Substitutions in a minibinder for a bacterial octanoyltransferase

The starting design was a 93-residue minibinder with four helices, modelled against an octanoyltransferase from Pseudomonadota. All structures and all verdicts on binding came from computed predictions of the interface, not from measurement.

Target sequence: MARQQSFTAARTPATRDELWWLEHDPVFTLGQAGRAEHILAPGDIPVLQSDRGGQVTYHGPGQLVGYLLLDVRRLGIGVRALVSAIENAVIHVLGDWGLEASARTDAPGVYVDGAKIAALGLRVRRGCSYHGLALNVNMDLEPFARINPCGMAGLAVTQLADLGAPTDMALIRPALTAALARELGYPT

Starting binder sequence: SIEEAVEFLRKVLKKSDPKDGKVRITKDEAKRLIRVAEDYVKFLKKNGADDAEDHEEALESLYRQYKRNEIEAEDGIYKVDDNVVLFFLLGML

This is the structural model for those sequences.
Amino acid sequence: MARQQSFTAARTPATRDELWWLEHDPVFTLGQAGRAEHILAPGDIPVLQSDRGGQVTYHGPGQLVGYLLLDVRRLGIGVRALVSAIENAVIHVLGDWGLEASARTDAPGVYVDGAKIAALGLRVRRGCSYHGLALNVNMDLEPFARINPCGMAGLAVTQLADLGAPTDMALIRPALTAALARELGYPT
Amino acid sequence: SIEEAVEFLRKVLKKSDPKDGKVRITKDEAKRLIRVAEDYVKFLKKNGADDAEDHEEALESLYRQYKRNEIEAEDGIYKVDDNVVLFFLLGML
């Protein structure tokens, strides 16, 4: 089965904005600030070195990854507004399912009771974003314990399945798509 | 270290005023912010990171904001756009 490659397309300024939903097979990725010692025991999970800035992270089945391929200059917003729009979209959808989620000004992501449920990994190159968000739906969370990302050894993570929320990707994708469109000002 | 830089950037971002998106920091904090950004850009260039140029542009924005504050700041308080601070934090995370 083909693994998802980088969805970073070589877009022109005329390229339409796109949103891609996907899941990855288990993988640790290291950015330039990540070191192999930040992965305590990778086991059988492959480790991919990346040219991106940043630290180590984990992706695996049951994590919903959204790549936001947006012309941020054309949207007329800054990176703070983009991050807040993504966080608010996730918070609204979780709120519709009875979860009180929050964002932090100093730690991008979405949190429920202090545990991270969605990670933001935005990159911006020449005014166009790529990568985006990863929402923990119904996955094996143990690999997160194998990494020591910047700022928090033992950072608590959670997921929709552990909180009694919907876990059907076919329900989650359209709900997040609509919420993102609303927050970013796209026609709905 | 990267850990110290992240903690400093987080501390700066906690000061952001949501009404105007500005952090209000001392001149010394603004100088430290520039040093953190400079060191990170050097790190990215040394390692051939694909977003080094974008961070270099963000650093130029920090320089322009610093220069503006040298003229406009009141009572030693520098106002810096939180977009650029967050951009660096996202790169380091």
């Amino acid at each position: 089965m083909a693994r998802q490659q980088s969805f970073t397309a070589a877009r022109t300024p005329a390229t339409r904005d796109e949103l891609w939903w996907l899941e990855h097979d288990p993988v640790f990725t290291l950015g330039q600030a990540g070191r192999a010692e930040h992965i305590l025991a990778p086991g059988d999970i492959p480790v991919l070195q990346s040219d991106r800035g940043g630290q180590v992270t984990y992706h695996g089945p049951g994590q919903l990854v959204g790549y936001l391929l947006l012309d941020v200059r054309r949207l007329g917003i800054g990176v703070r507004a983009l991050v807040s729009a993504i966080e608010n979209a996730v918070i609204h959808v979780l709120g519709d399912w009875g979860l009180e989620a929050s964002a932090r000004t100093d730690a991008p992501g979405v949190y429920v009771d202090g545990a991270k449920i969605a990670a933001l990994g935005l990159r911006v190159r020449r005014g166009c974003s790529y990568h985006g968000l990863a929402l923990n739906v119904n996955m094996d969370l143990e690999p997160f314990a194998r990494i020591n990302p910047c700022g928090m050894a033992g950072l608590a993570v959670t997921q929709l399945a552990d909180l009694g929320a919907p876990t059907d990707m076919a329900l989650i994708r359209p709900a997040l798509t609509a919420a993102l469109a609303r927050e970013l000002g796209y026609p709905t | 270290s990267i850990e110290e830089a992240v903690e400093f950037l987080r501390k700066v971002l906690k000061k952001s005023d949501p009404k105007d998106g500005k952090v209000r920091i001392t001149k010394d904090e603004a100088k430290r912010l520039i040093r953190v950004a400079e060191d990170y850009v050097k790190f990215l260039k040394k390692n051939g990171a694909d977003d080094a140029e974008d961070h270099e542009e963000a650093l130029e924005s920090l320089y322009r904001q610093y220069k503006r504050n040298e003229i406009e700041a009141e009572d030693g308080i520098y106002k810096v756009d939180d977009n650029v601070v967050l951009f660096f934090l996202l790169g380091m995370l």

The binder's fourth helix lay against the target's Val79, Arg80, Val83 and Pro108, and its C-terminal end made backbone hydrogen bonds with target Gly54 and Gln55. The first helix faced the target loops carrying Asp106 and Cys150, while the second touched target Gln32 and Ala33. An acidic stretch leading into the third helix met the target strand bearing Arg123 and Arg125. Each step altered the best design so far, the incumbent, and was judged against it.

The first step was K14R/L93Q. Binder Lys14 had formed a salt bridge with target Asp106, and the terminal Leu93 a backbone hydrogen bond with target Gln55. The pair was predicted to boost binding and was carried forward. Arg14 kept the salt bridge, while the Gln93 backbone bonded to both Gly54 and Gln55. A better-anchored terminus may have helped, but neither substitution was tested alone.

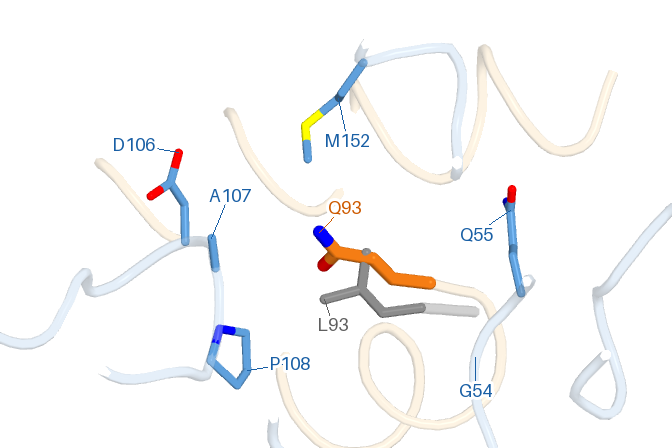
L93Q beside target Gly54, Gln55 and Pro108, with the old side chain gray, the new one orange and target residues blue. Dashes in these pictures mark polar contacts in a single prediction; the discussion ignores those that don't recur across predictions.

L86P replaced a fourth-helix leucine nestled against target Val79, Arg80 and Val83. The variant was far less likely to bind, by the model. No reliable placement on the target emerged. Proline probably both removed hydrophobic contact and disrupted the helix, since it cannot donate a backbone hydrogen bond.

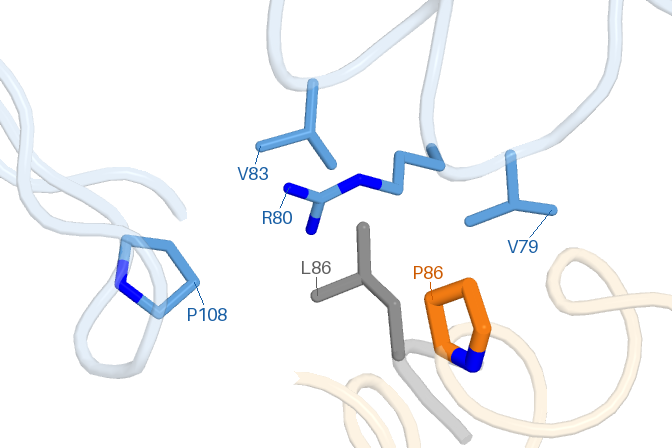
L86P with target Val79, Arg80, Val83 and Pro108.

In the first helix, R10K changed an arginine that lay against target Asp106, pairing with its charge and hydrogen bonding to its backbone. The result was a poorer predicted binder. Lysine still touched Asp106 but made neither polar interaction, suggesting that positive charge without arginine's reach and geometry was insufficient.

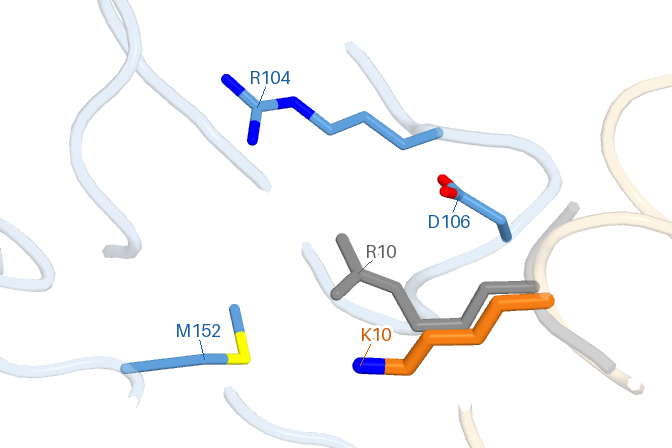
R10K near target Arg104, Asp106 and Met152.

R10N exchanged the same partner of target Asp106 for a short, neutral amide. This too was predicted to diminish binding. Asparagine preserved the hydrogen bond to the target backbone but lost the packing and salt bridge, so that bond alone apparently could not stand in for arginine.

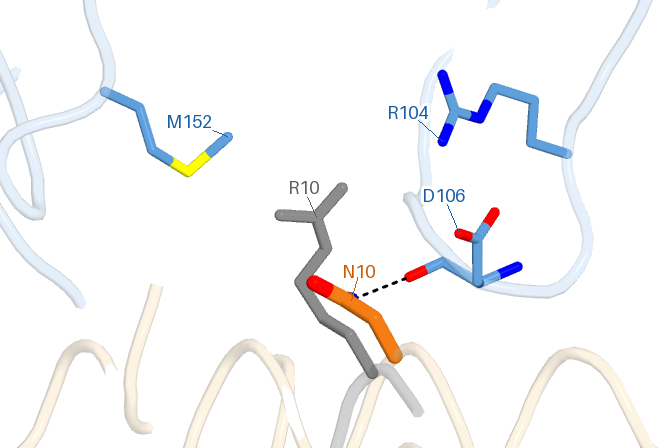
R10N with target Arg104, Asp106 and Met152.

Near the binder's N-terminus, I2L swapped an isoleucine resting on target Ala33 for its isomer. Predicted binding was essentially unchanged, and the incumbent stayed. Leucine touched target Gln55 instead, perhaps trading one modest contact for another.

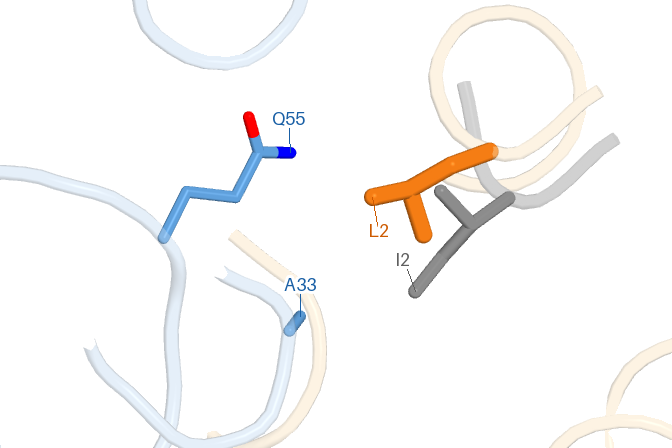
I2L with target Ala33 and Gln55.

D51T removed the charge from a binder loop residue that formed a salt bridge with target Arg123. The model rated this variant less likely to bind. Threonine remained against the arginine, which pointed to the missing charge pair as the cause, although hydrogen bonds from binder Glu3 and Asp50 also disappeared.

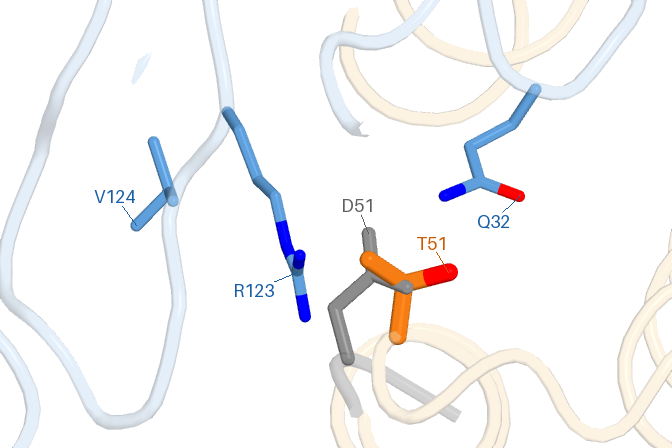
D51T near target Gln32, Arg123 and Val124.

The next step combined A49T/N83F. Binder Ala49, in a loop, had only grazed target Gln32, whereas Asn83, in the fourth helix, hydrogen bonded to the backbone of target Val79 and Arg80. Together the substitutions made a far poorer predicted binder, with no dependable bound arrangement. Phenylalanine is bulky and its side chain cannot make those bonds, a plausible cause that could not be separated from the effect of A49T.

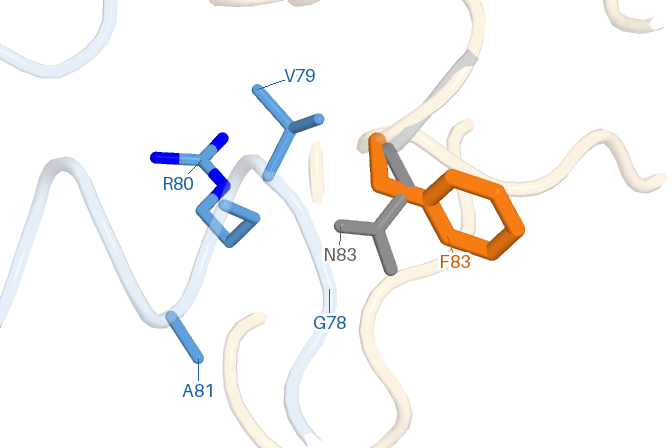
N83F with target Gly78, Val79, Arg80 and Ala81.

Q93R revisited the binder's terminus, where the glutamine backbone bonded to target Gly54 and Gln55. The variant was about as likely to bind, by the model, so Gln93 was retained. Arginine kept those bonds, touched target Pro108 and hydrogen bonded to the backbone of target Leu120. The extra contacts brought no evident benefit, suggesting that this position worked mainly through its backbone.

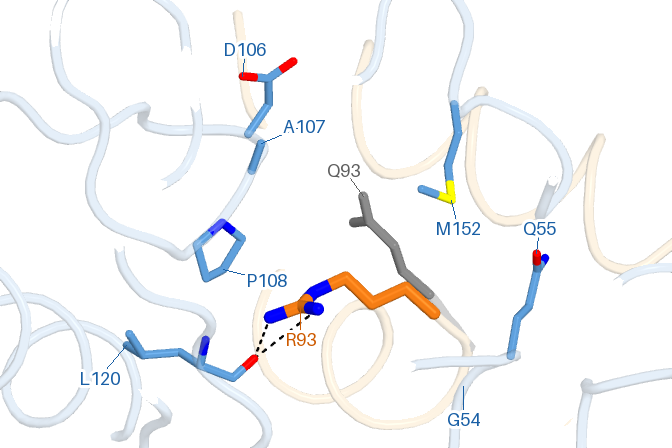
Q93R among target Gly54, Gln55, Pro108 and Leu120.

N83T changed only the asparagine that engaged the backbone of target Val79 and Arg80. It was predicted to diminish binding sharply. Threonine still touched Val79, but the hydrogen bonds were gone. Because even a small polar replacement fared badly, the site appeared to need the length and shape of asparagine's amide.

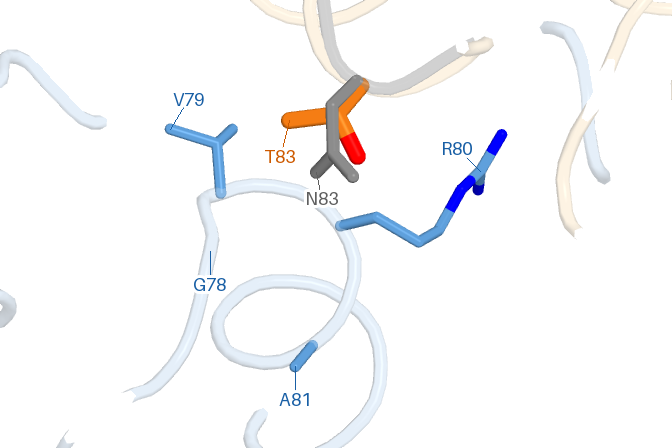
N83T beside target Gly78, Val79, Arg80 and Ala81.

Farther along the fourth helix, L90S replaced a leucine in contact with target Val83 and Pro108. A much poorer predicted binder resulted. Serine only brushed target Pro108 and Leu122, probably leaving a hydrophobic space unfilled. The salt bridge between binder Asp51 and target Arg123 was also lost.

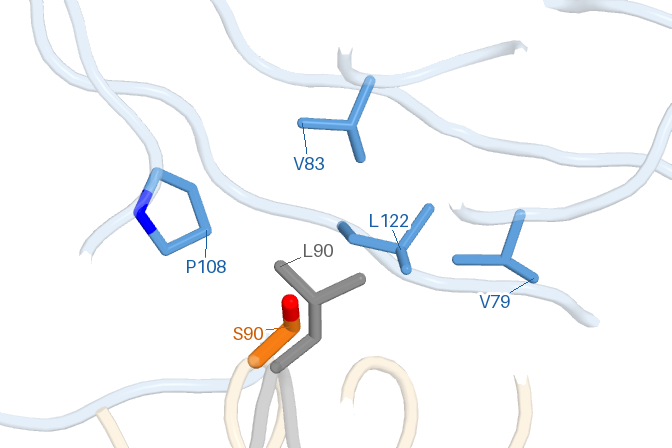
L90S with target Val79, Val83, Pro108 and Leu122.

D50E lengthened an acidic loop residue that paired with target Arg123 and lay against target Arg125. Predicted binding held level, and the substitution was not kept. Glutamate moved the salt bridge to Arg125, apparently an even exchange. Binder Arg10 also lost its hydrogen bond to the target backbone without obvious cost.

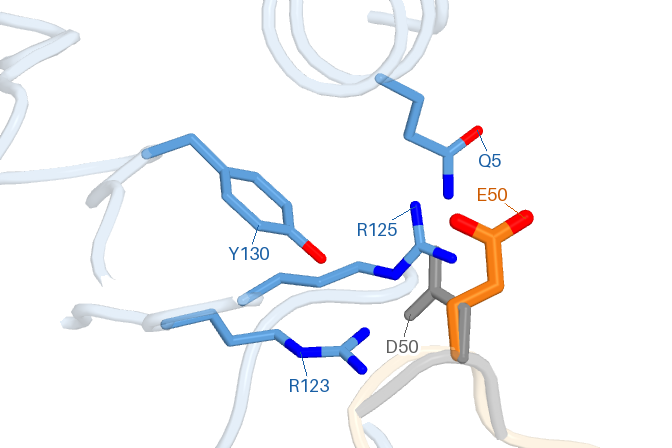
D50E near target Gln5, Arg123, Arg125 and Tyr130.

R10E/F87G reversed the charge of the arginine paired with target Asp106 and removed a fourth-helix ring that lightly touched target Val79 and Val124. The combination was less likely to bind, by the model. Glu10 met Asp106 without a salt bridge, and Gly87 hardly reached Val79. Charge repulsion would fit the earlier results at position 10, but glycine could also have loosened its helix.

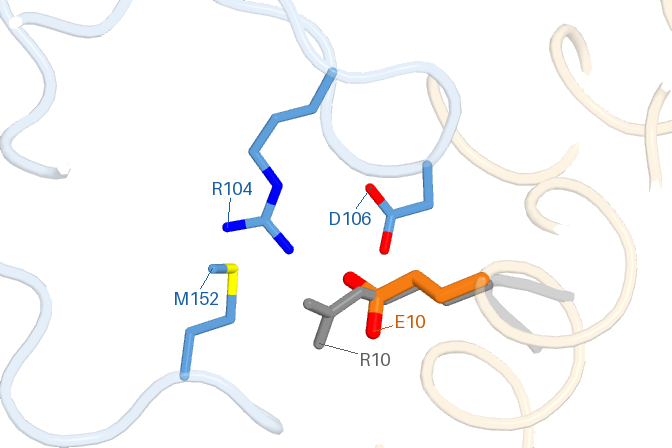
R10E beside target Arg104, Asp106 and Met152.

In the second helix, L44A trimmed a leucine that made only glancing contact with target Gln32. This produced a better predicted binder, which became the incumbent. Alanine had no consistent contact with the target. Binder Gln93 gained a hydrogen bond to the backbone of target Leu120, but a similar bond had not helped Q93R, so the contacts did not explain the gain.

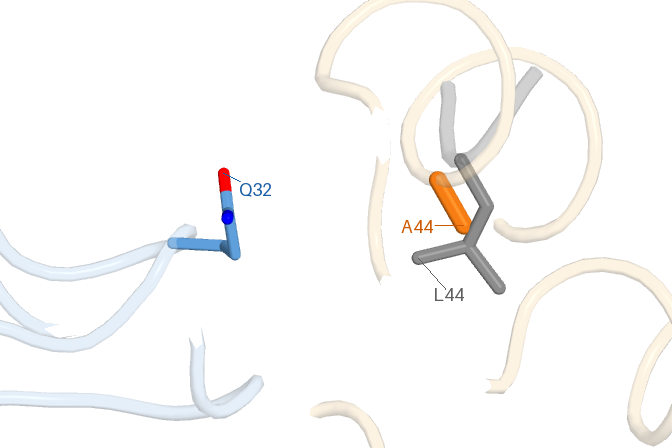
L44A with target Gln32.

E3A shortened a first-helix glutamate that, in this incumbent, only skirted target His38, Cys150 and Gly151. It made no appreciable difference to predicted binding, and Glu3 stayed. Alanine had no lasting target contact, suggesting that those peripheral interactions contributed little.

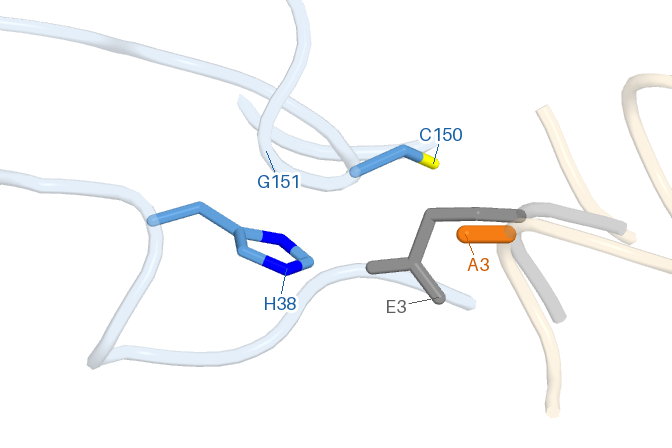
E3A near target His38, Cys150 and Gly151.

S16Y placed an aromatic ring in the loop after the first helix, where serine had no regular partner on the target. The substitution was predicted to boost binding and joined the incumbent. Tyrosine settled against target Thr105, probably extending the interface to a surface that serine could not reach.

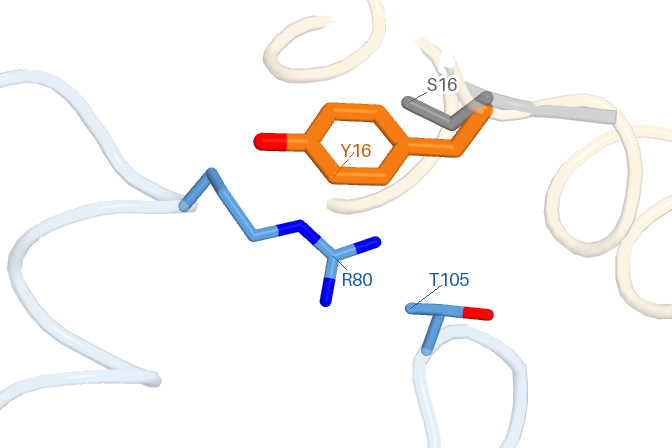
S16Y with target Arg80 and Thr105.

L89F enlarged a fourth-helix leucine that leaned on target Pro108. The variant was neither a better nor a poorer predicted binder, so Leu89 remained. Phenylalanine met the same proline, and either hydrophobic side chain seemed adequate.

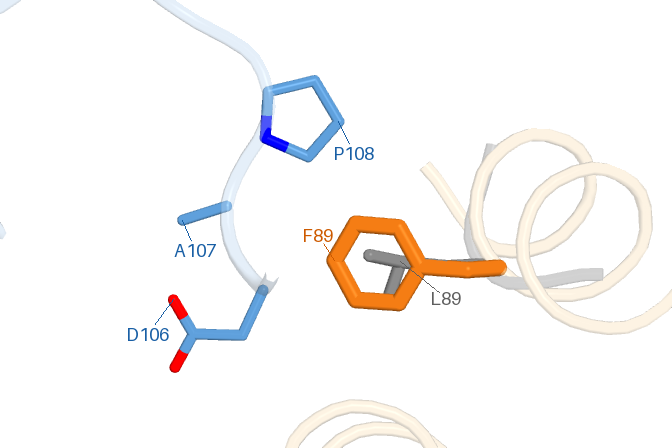
L89F beside target Asp106, Ala107 and Pro108.

The best design overall carried K14R/S16Y/L44A/L93Q and was a far better predicted binder than the start.

Final binder sequence: SIEEAVEFLRKVLRKYDPKDGKVRITKDEAKRLIRVAEDYVKFAKKNGADDAEDHEEALESLYRQYKRNEIEAEDGIYKVDDNVVLFFLLGMQ

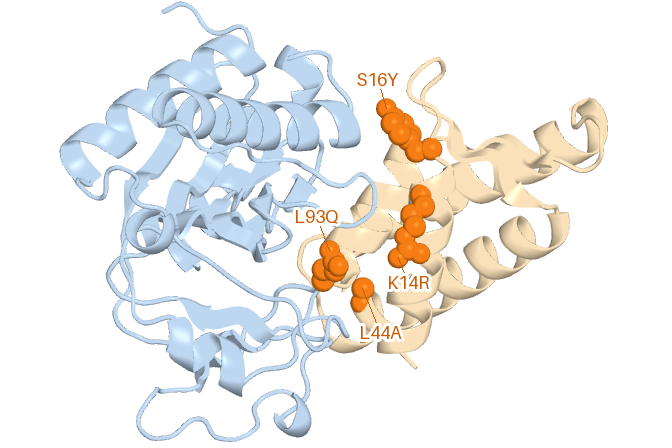
The final complex, with the target pale blue, the binder pale orange and side chains that differ from the start as orange spheres.

Against this target, the predictions favored a fourth helix with Asn83 bonding to the backbone of target Val79 and Arg80, and with Leu86 and Leu90 covering the hydrophobic surface around target Val79, Val83 and Pro108. They also favored complementary charges, with binder Arg10 at target Asp106 and binder Asp51 at target Arg123. Tyrosine at binder position 16 helped, as did alanine at 44 for unclear reasons, while Arg14 and Gln93 were supported only as a pair.

Binder positions 2, 3, 50 and 89 tolerated the alternatives tried, and position 93 accepted arginine in place of glutamine. The predictions argued against giving up the salt bridges at positions 10 and 51, and most strongly against putting proline at 86, replacing the amide at 83 or placing a small polar side chain at 90.